The surface this binder covered on its target, an archaeal UspA domain-containing protein, comprised the exposed edge of a strand near the C-terminus, the face of a neighboring helix and the loops around them. All the structures and binding outcomes here were predicted by computer, and none was measured.

Target: MTRYEILVATDGSDYAKKAEIAGMKITKSYNIRMAAIYVAVGRKDSEREELVAKGEEVLNHVVETGAQMGVDVQKILVGVSMQRMPKMGALADTVARAILDAAEKYKVHTIVLGGRGESEINPELGNVAEAVVRKAKCTVLVAR

Starting binder: MTVELDDDNIVRVTSDDGDLELLIPVKDDGVLELPPGAKVPASPSNIEEQAREFAKQVSKILDQ

A model of the two together, with the target as the first chain:
């Protein structure tokens, strides 16, 4: 039933905001439908609940910004549990898988990502865009 | 703009300033799958030309 031609992945960072705005401009220009996804990854239930709360705040801000531009944005929040300390790349791969699964579920035409994530401390978080690019079966736009 | 078709059958379009990178899979019939509102003119002769035209439209949209 539900389809979104544009899926923006965001972690609330300034880099992700460029992707959010790009997605909104494209959505408005083509008069299509947009969703925004936040992936909350935690090793414990309490970590995941805190990240889910942050995700709701991030997604609400995206919806507010979209409304100001005349774009209706659907929120998608995905929680993922990890049982162990992630290896290099494992967190990025986990986030990318969730994004790709959502893109398939909603028959997305274009995934929109920022080039870097919120955290610069873990280089692997900056690799979500690369992981999505490697495995996507639809168009990917990287906004920097 | 730089347009490349890689070994994985993906057209990569990169803007000269590096602010935009667009990666478009080529479908089995040799055609790009673009968003339904894109209105890219069909070019039966060259998928790279189609990708370039789509990327130009996107770039123009993002500059507004």

The binder's third strand paired with the target's Val140 to Arg144, its helix lay against the target helix spanning Ala22 to Tyr30, and a loop passed the target's His109. Each mutant was made from the best design so far, the incumbent, and compared with it. Substituted residues are always the binder's.

The first mutant was Ile24 to Phe, at a strand position that grazed the target's Thr139. Following this substitution, the binder was predicted to bind about as strongly as before, and the start remained the incumbent. The ring packed on Thr139, but the binder's Leu22 lost that same contact, perhaps an even trade.

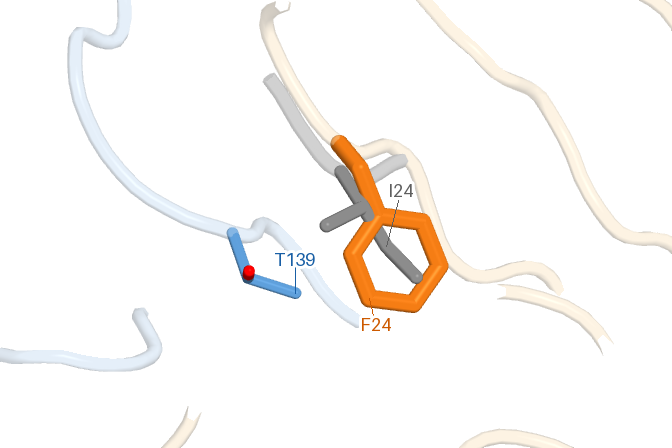
Ile24 to Phe beside Thr139, with the old side chain gray, the new one orange and target residues blue. The close-ups each come from a single predicted structure, whose polar contacts are dashed; only those that persist from model to model count as bonds in the text.

Val58 to Asn changed a helix residue lying loosely against the target's Ile26, Tyr30 and Leu141. Calculations indicated that it disfavored complex formation, and it was dropped. Asn hydrogen-bonded to Tyr30, but that probably did not repay the cost of putting an amide in greasy surroundings.

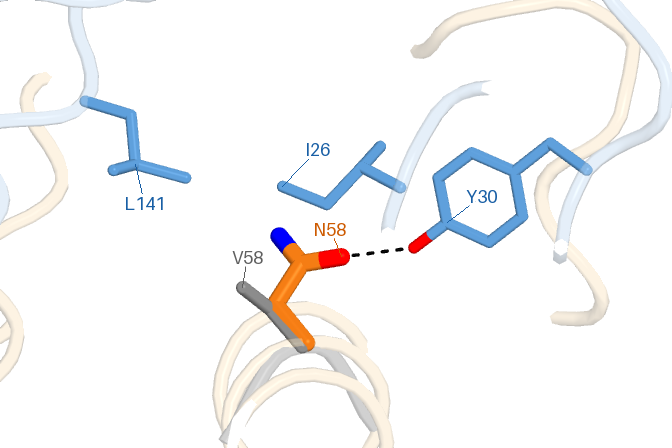
Val58 to Asn with the target's Ile26, Tyr30 and Leu141.

Ala38 to Phe enlarged a loop residue that brushed the target's Tyr30. Against the incumbent, it was predicted to leave binding essentially unchanged, and was not kept. The ring reached Tyr30 no better, and the binder's Phe54 lost its packing there.

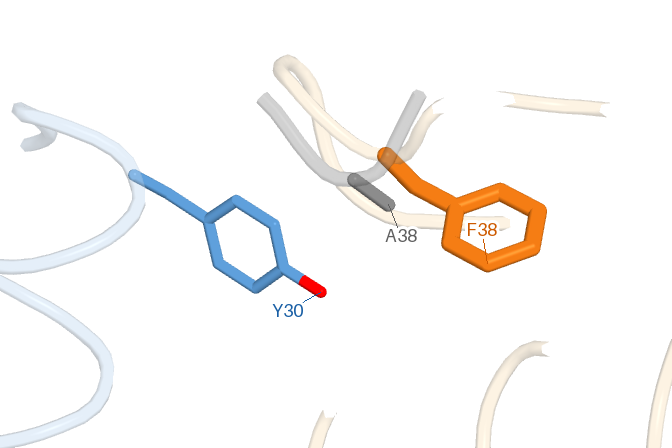
Ala38 to Phe near the target's Tyr30.

Next door, Gly37 to Val replaced another residue only just in reach of Tyr30. Put simply, the modelled binder stuck less tightly, so Gly stayed. Val found no lasting contact, and the binder's Glu33 and Pro36 came off the target's His109, with Pro36 shifting toward Tyr30 and Ile32. The loop may have needed glycine's backbone freedom.

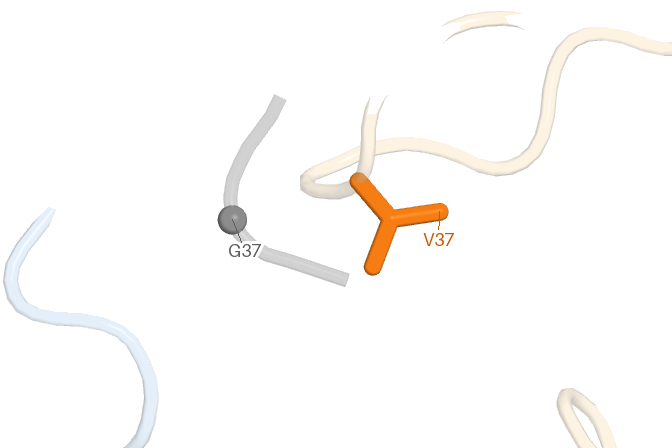
Gly37 to Val, with the old binder laid onto the new pose and no target residue close enough to draw.

Leu34 to Ser altered a loop residue on the fringe of the target's His109. Afterward, predicted binding was about as strong as before, and the incumbent stood. Ser was just as marginal a contact, suggesting that leucine had contributed little directly.

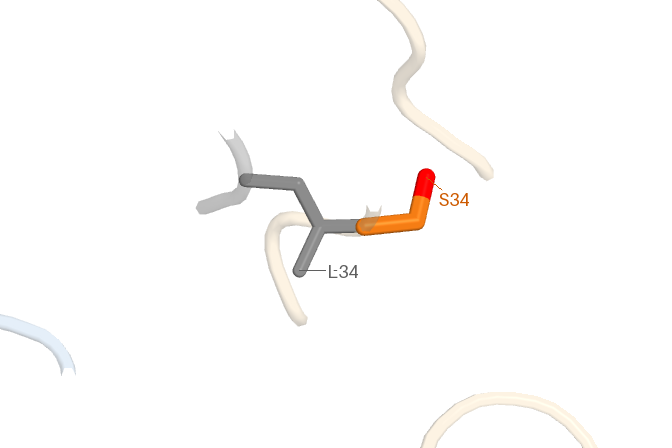
Leu34 to Ser, with no target residue near enough to show.

Leu62 to Phe changed a helix residue that nestled against the target's Ala22, Lys25 and Ile26 and made a backbone hydrogen bond to Lys25. Calculations indicated that this disfavored the complex, and it was discarded. Phe kept the packing and reached Leu141 too, but lost the hydrogen bond, perhaps because its bulk displaced the helix end.

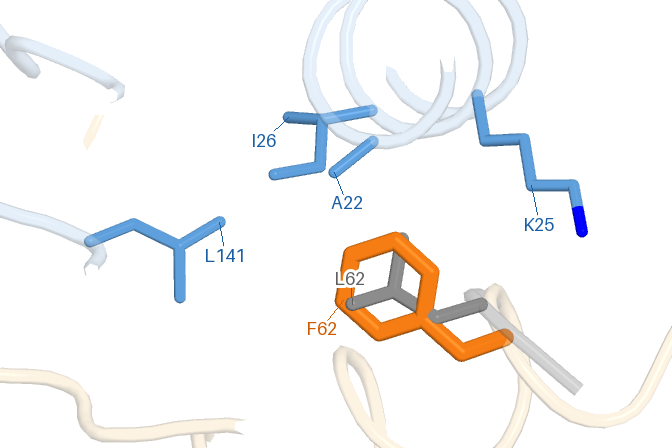
Leu62 to Phe among the target's Ala22, Lys25, Ile26 and Leu141.

Leu62 to Trp put a larger ring at the same site. The result was predicted to be a poorer binder than the incumbent, so Leu remained. Trp touched the target's Lys18, Ala22 and Ala143 but left Lys25 and Ile26, as though it could not fit where leucine had sat.

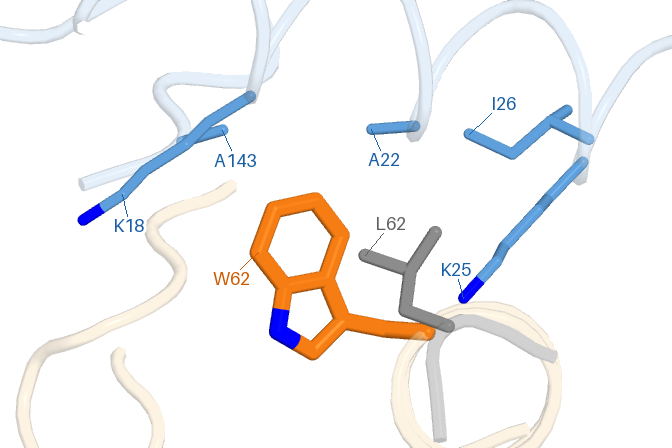
Leu62 to Trp with the target's Lys18, Ala22, Lys25, Ile26 and Ala143.

Ile61 to Asn replaced a helix residue spanning the target's Lys25, Ile26, Ser29 and Tyr30. In the model, this binder stuck less tightly and was rejected. Asn retained only Ser29, so the likely cost was lost hydrophobic cover over the target helix.

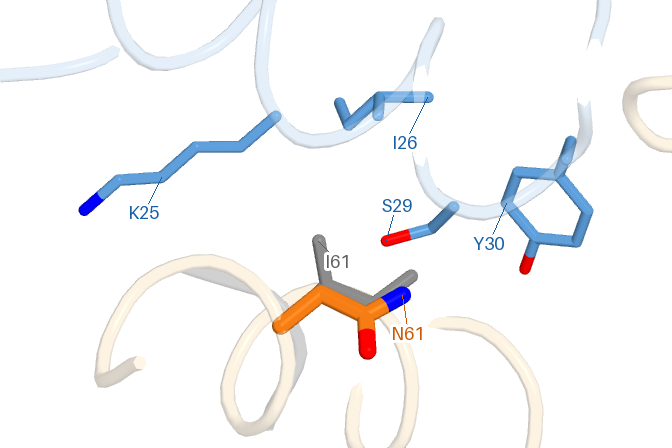
Ile61 to Asn facing the target's Lys25, Ile26, Ser29 and Tyr30.

Leu20 to Met changed a strand residue resting on the target's Leu141. Following this substitution, the binder was predicted to bind more strongly, and it became the incumbent. Met still rested on Leu141, while the binder's Ala38 gained packing on Tyr30 and its Leu22 left Thr139. A flexible, unbranched side chain may have seated the strand better, though the contacts did not settle it.

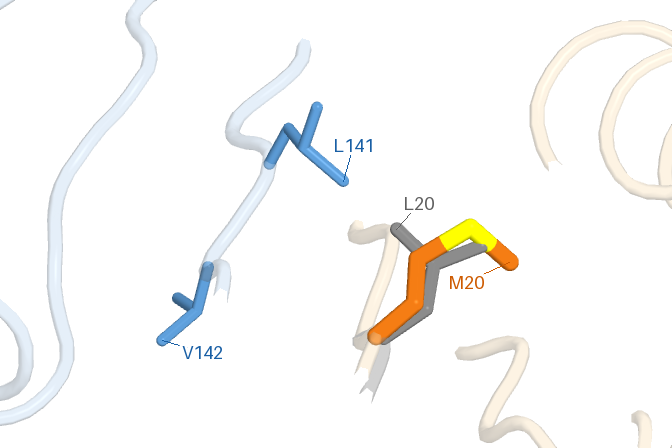
Leu20 to Met beside the target's Leu141 and Val142.

On that background came Pro35 to Val, at a loop position now lying against the target's Tyr30. Calculations indicated that it was roughly neutral toward complex formation, and Pro was retained. Val made the same contact, apparently an adequate stand-in, although the binder's Phe54 and Gln57 lost their hold on Tyr30.

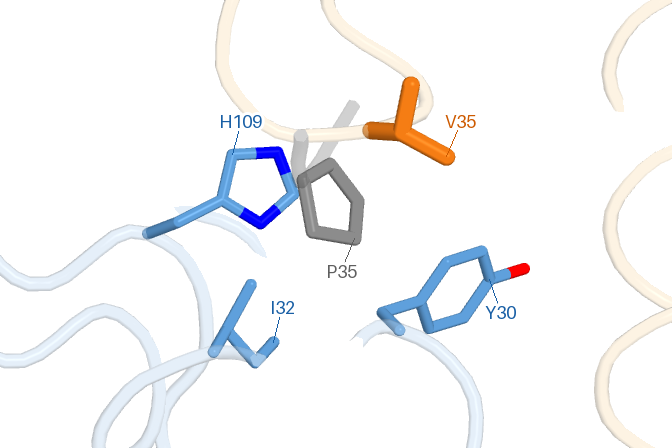
Pro35 to Val with the target's Tyr30, Ile32 and His109.

Pro36 to Ser removed a ring that leaned on the target's Glu5 and His109. Predicted binding was about level with the incumbent's, which stayed. Ser moved onto Tyr30 as other binder residues left it, and the binder's Lys27 and Gly37 gained hydrogen bonds to the target's Lys137 and His109, respectively. Gains and losses seemingly cancelled.

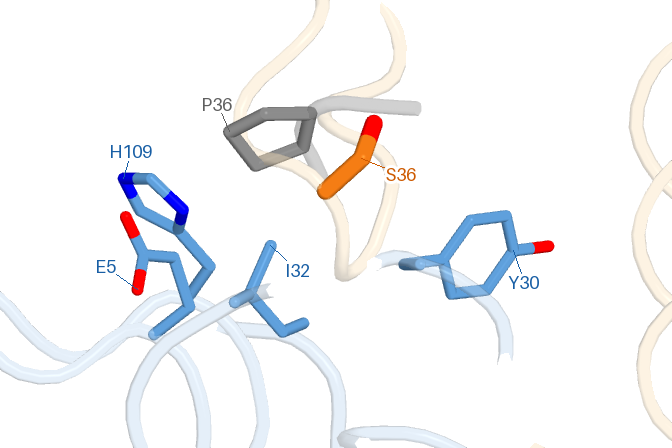
Pro36 to Ser with the target's Glu5, Tyr30, Ile32 and His109.

Leu34 to Phe revisited the position skimming the target's His109. Put simply, the binder was expected to stick more tightly, and it took over as incumbent. Phe also only skimmed His109, so the contacts offered no explanation. Since Ser had been neutral, the ring may have added some loop support that neither smaller residue supplied.

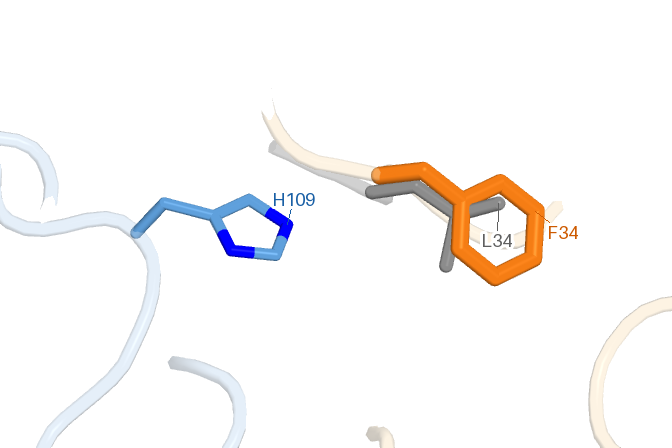
Leu34 to Phe near the target's His109.

Gly18 to Ser changed a loop residue in faint contact with the target's Arg144. The mutant was predicted to bind much as before and was set aside. Ser remained equally peripheral.

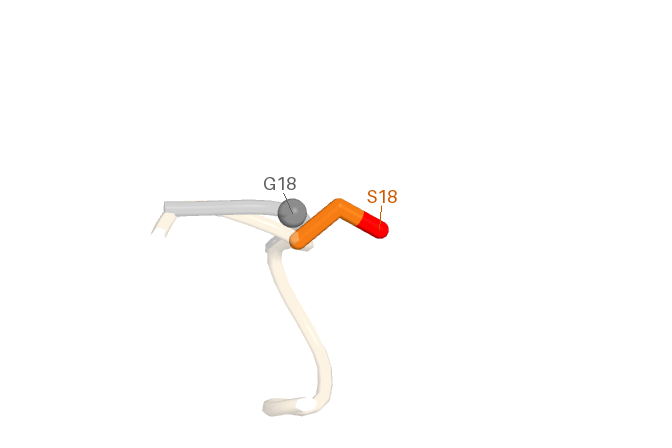
Gly18 to Ser, with no target residue within drawing range.

Leu23 to Phe came together with Pro35 to Ala. Leu23 had packed on the target's Val133 and paired backbones with Val140, while Pro35 had lain on Tyr30. Calculations indicated that the pair disfavored the complex, and neither was kept. Phe preserved those contacts and added Val142, but Ala hardly reached Tyr30, and the binder's Phe54 and Val58 came away from the target helix. Strand crowding or lost loop packing could have been responsible.

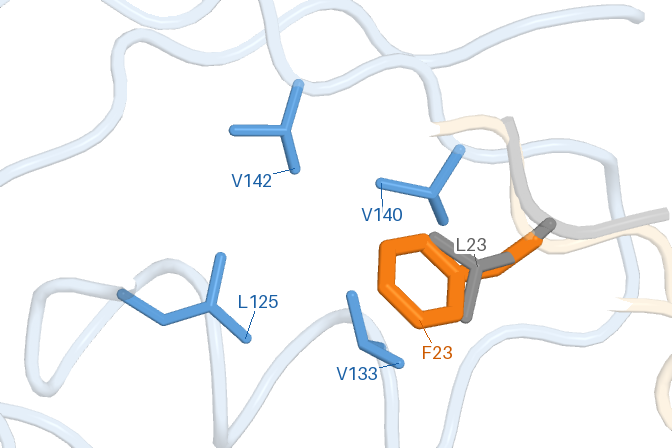
Leu23 to Phe among the target's Leu125, Val133, Val140 and Val142.

Another mutant combined Pro36 to Ser with Leu62 to Tyr. Pro36 had by then been touching the target's Glu5 and Ile32, and Leu62 had sat on Ala22 and Ile26 with its backbone bonded to Lys25. This was predicted to be a far poorer binder than the incumbent and was discarded. Ser again moved to Tyr30. Tyr kept the Lys25 bond and reached Ala143 and the Arg144 backbone, but lost Ile26, as did the binder's Val58. Ser36 alone had been neutral on an earlier background and other rings at 62 had fared poorly, so Tyr was the likelier cause.

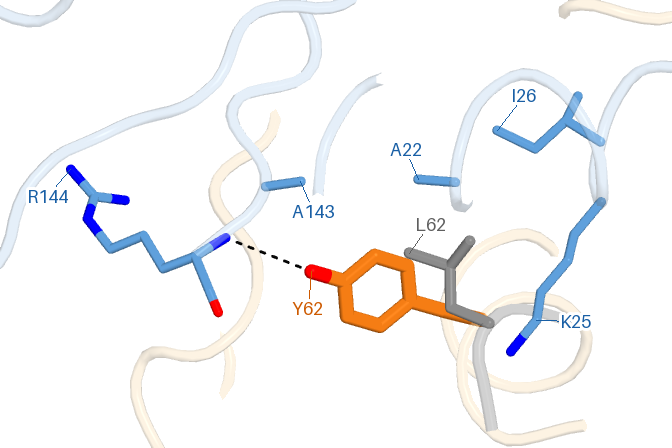
Leu62 to Tyr with the target's Ala22, Lys25, Ile26, Ala143 and Arg144.

Glu21 to Met was paired with Glu33 to Thr. Glu21 had made a backbone hydrogen bond with the target's Val142, and Glu33 had rested against His109. In the model, this binder stuck more tightly, and both substitutions entered the incumbent. Met kept the backbone bond and packed on Val142, a suitably nonpolar partner, while Thr hydrogen-bonded to His109 through both backbone and side chain. Either or both could have supplied the gain.

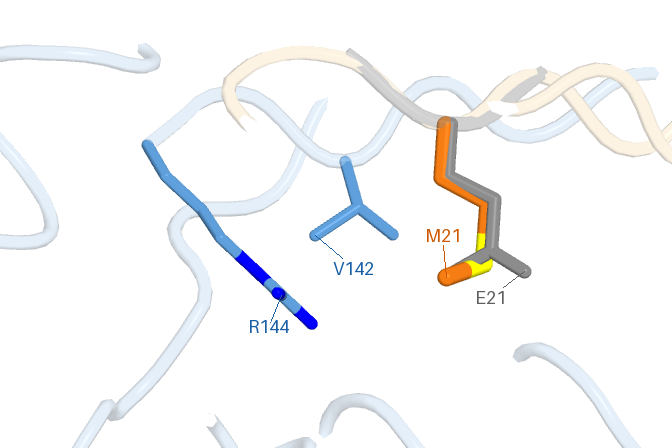
Glu21 to Met beside the target's Val142 and Arg144.

Asp19 to Pro was tried with Pro25 to Ser. Asp19 had paired backbones with the target's Arg144, and Pro25 had packed on Cys138. Following these substitutions, predicted binding was far weaker, and the incumbent stood. Both contacts survived, and Ser added a hydrogen bond to the backbone of the target's Lys137, so the contacts did not explain the drop. Exchanging prolines at opposite ends of the strand may have disturbed its geometry, but neither change was tested alone.

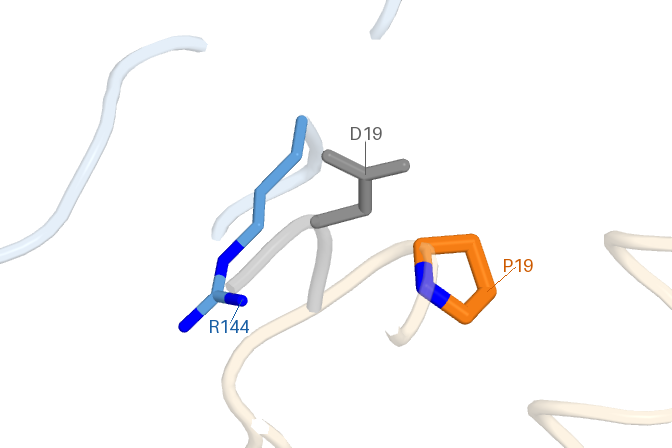
Asp19 to Pro next to the target's Arg144.

The best design overall carried Leu20 to Met, Glu21 to Met, Glu33 to Thr and Leu34 to Phe. It was predicted to bind far better than the start, with a confidently modelled interface.

Final binder: MTVELDDDNIVRVTSDDGDMMLLIPVKDDGVLTFPPGAKVPASPSNIEEQAREFAKQVSKILDQ

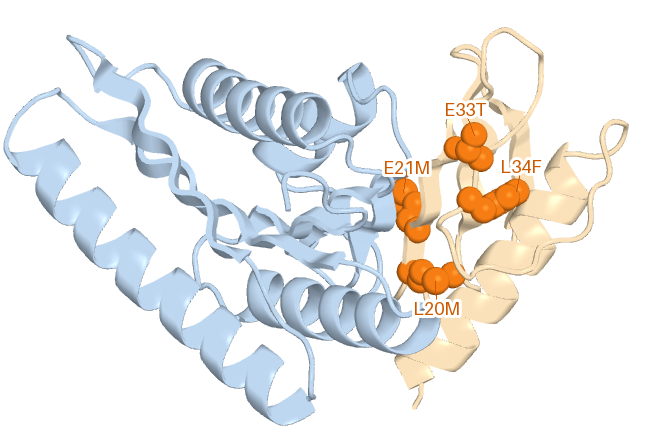
The final complex, with the target pale blue, the binder pale orange and side chains differing from the start as orange spheres.

For this target, the predictions favored a strand whose positions 19, 21 and 23 paired backbones with the target's Arg144, Val142 and Val140, backed by nonpolar side chains: Met20 and Leu22 on Leu141, Met21 on Val142, Leu23 on Val133 and Pro25 on Cys138. Against the target helix, they favored aliphatic Val58, Ile61 and Leu62 around Ile26. In the loop, they favored Phe34, Gly37 and a small hydrogen-bonding Thr33 by His109, although Thr33 and Met21 were only tested together. Positions 18, 24, 35, 36 and 38 tolerated the single substitutions tried. The predictions argued against Asn at 58 or 61, aromatic rings at 62, Val at 37, and the combinations of Phe23 with Ala35 and Pro19 with Ser25.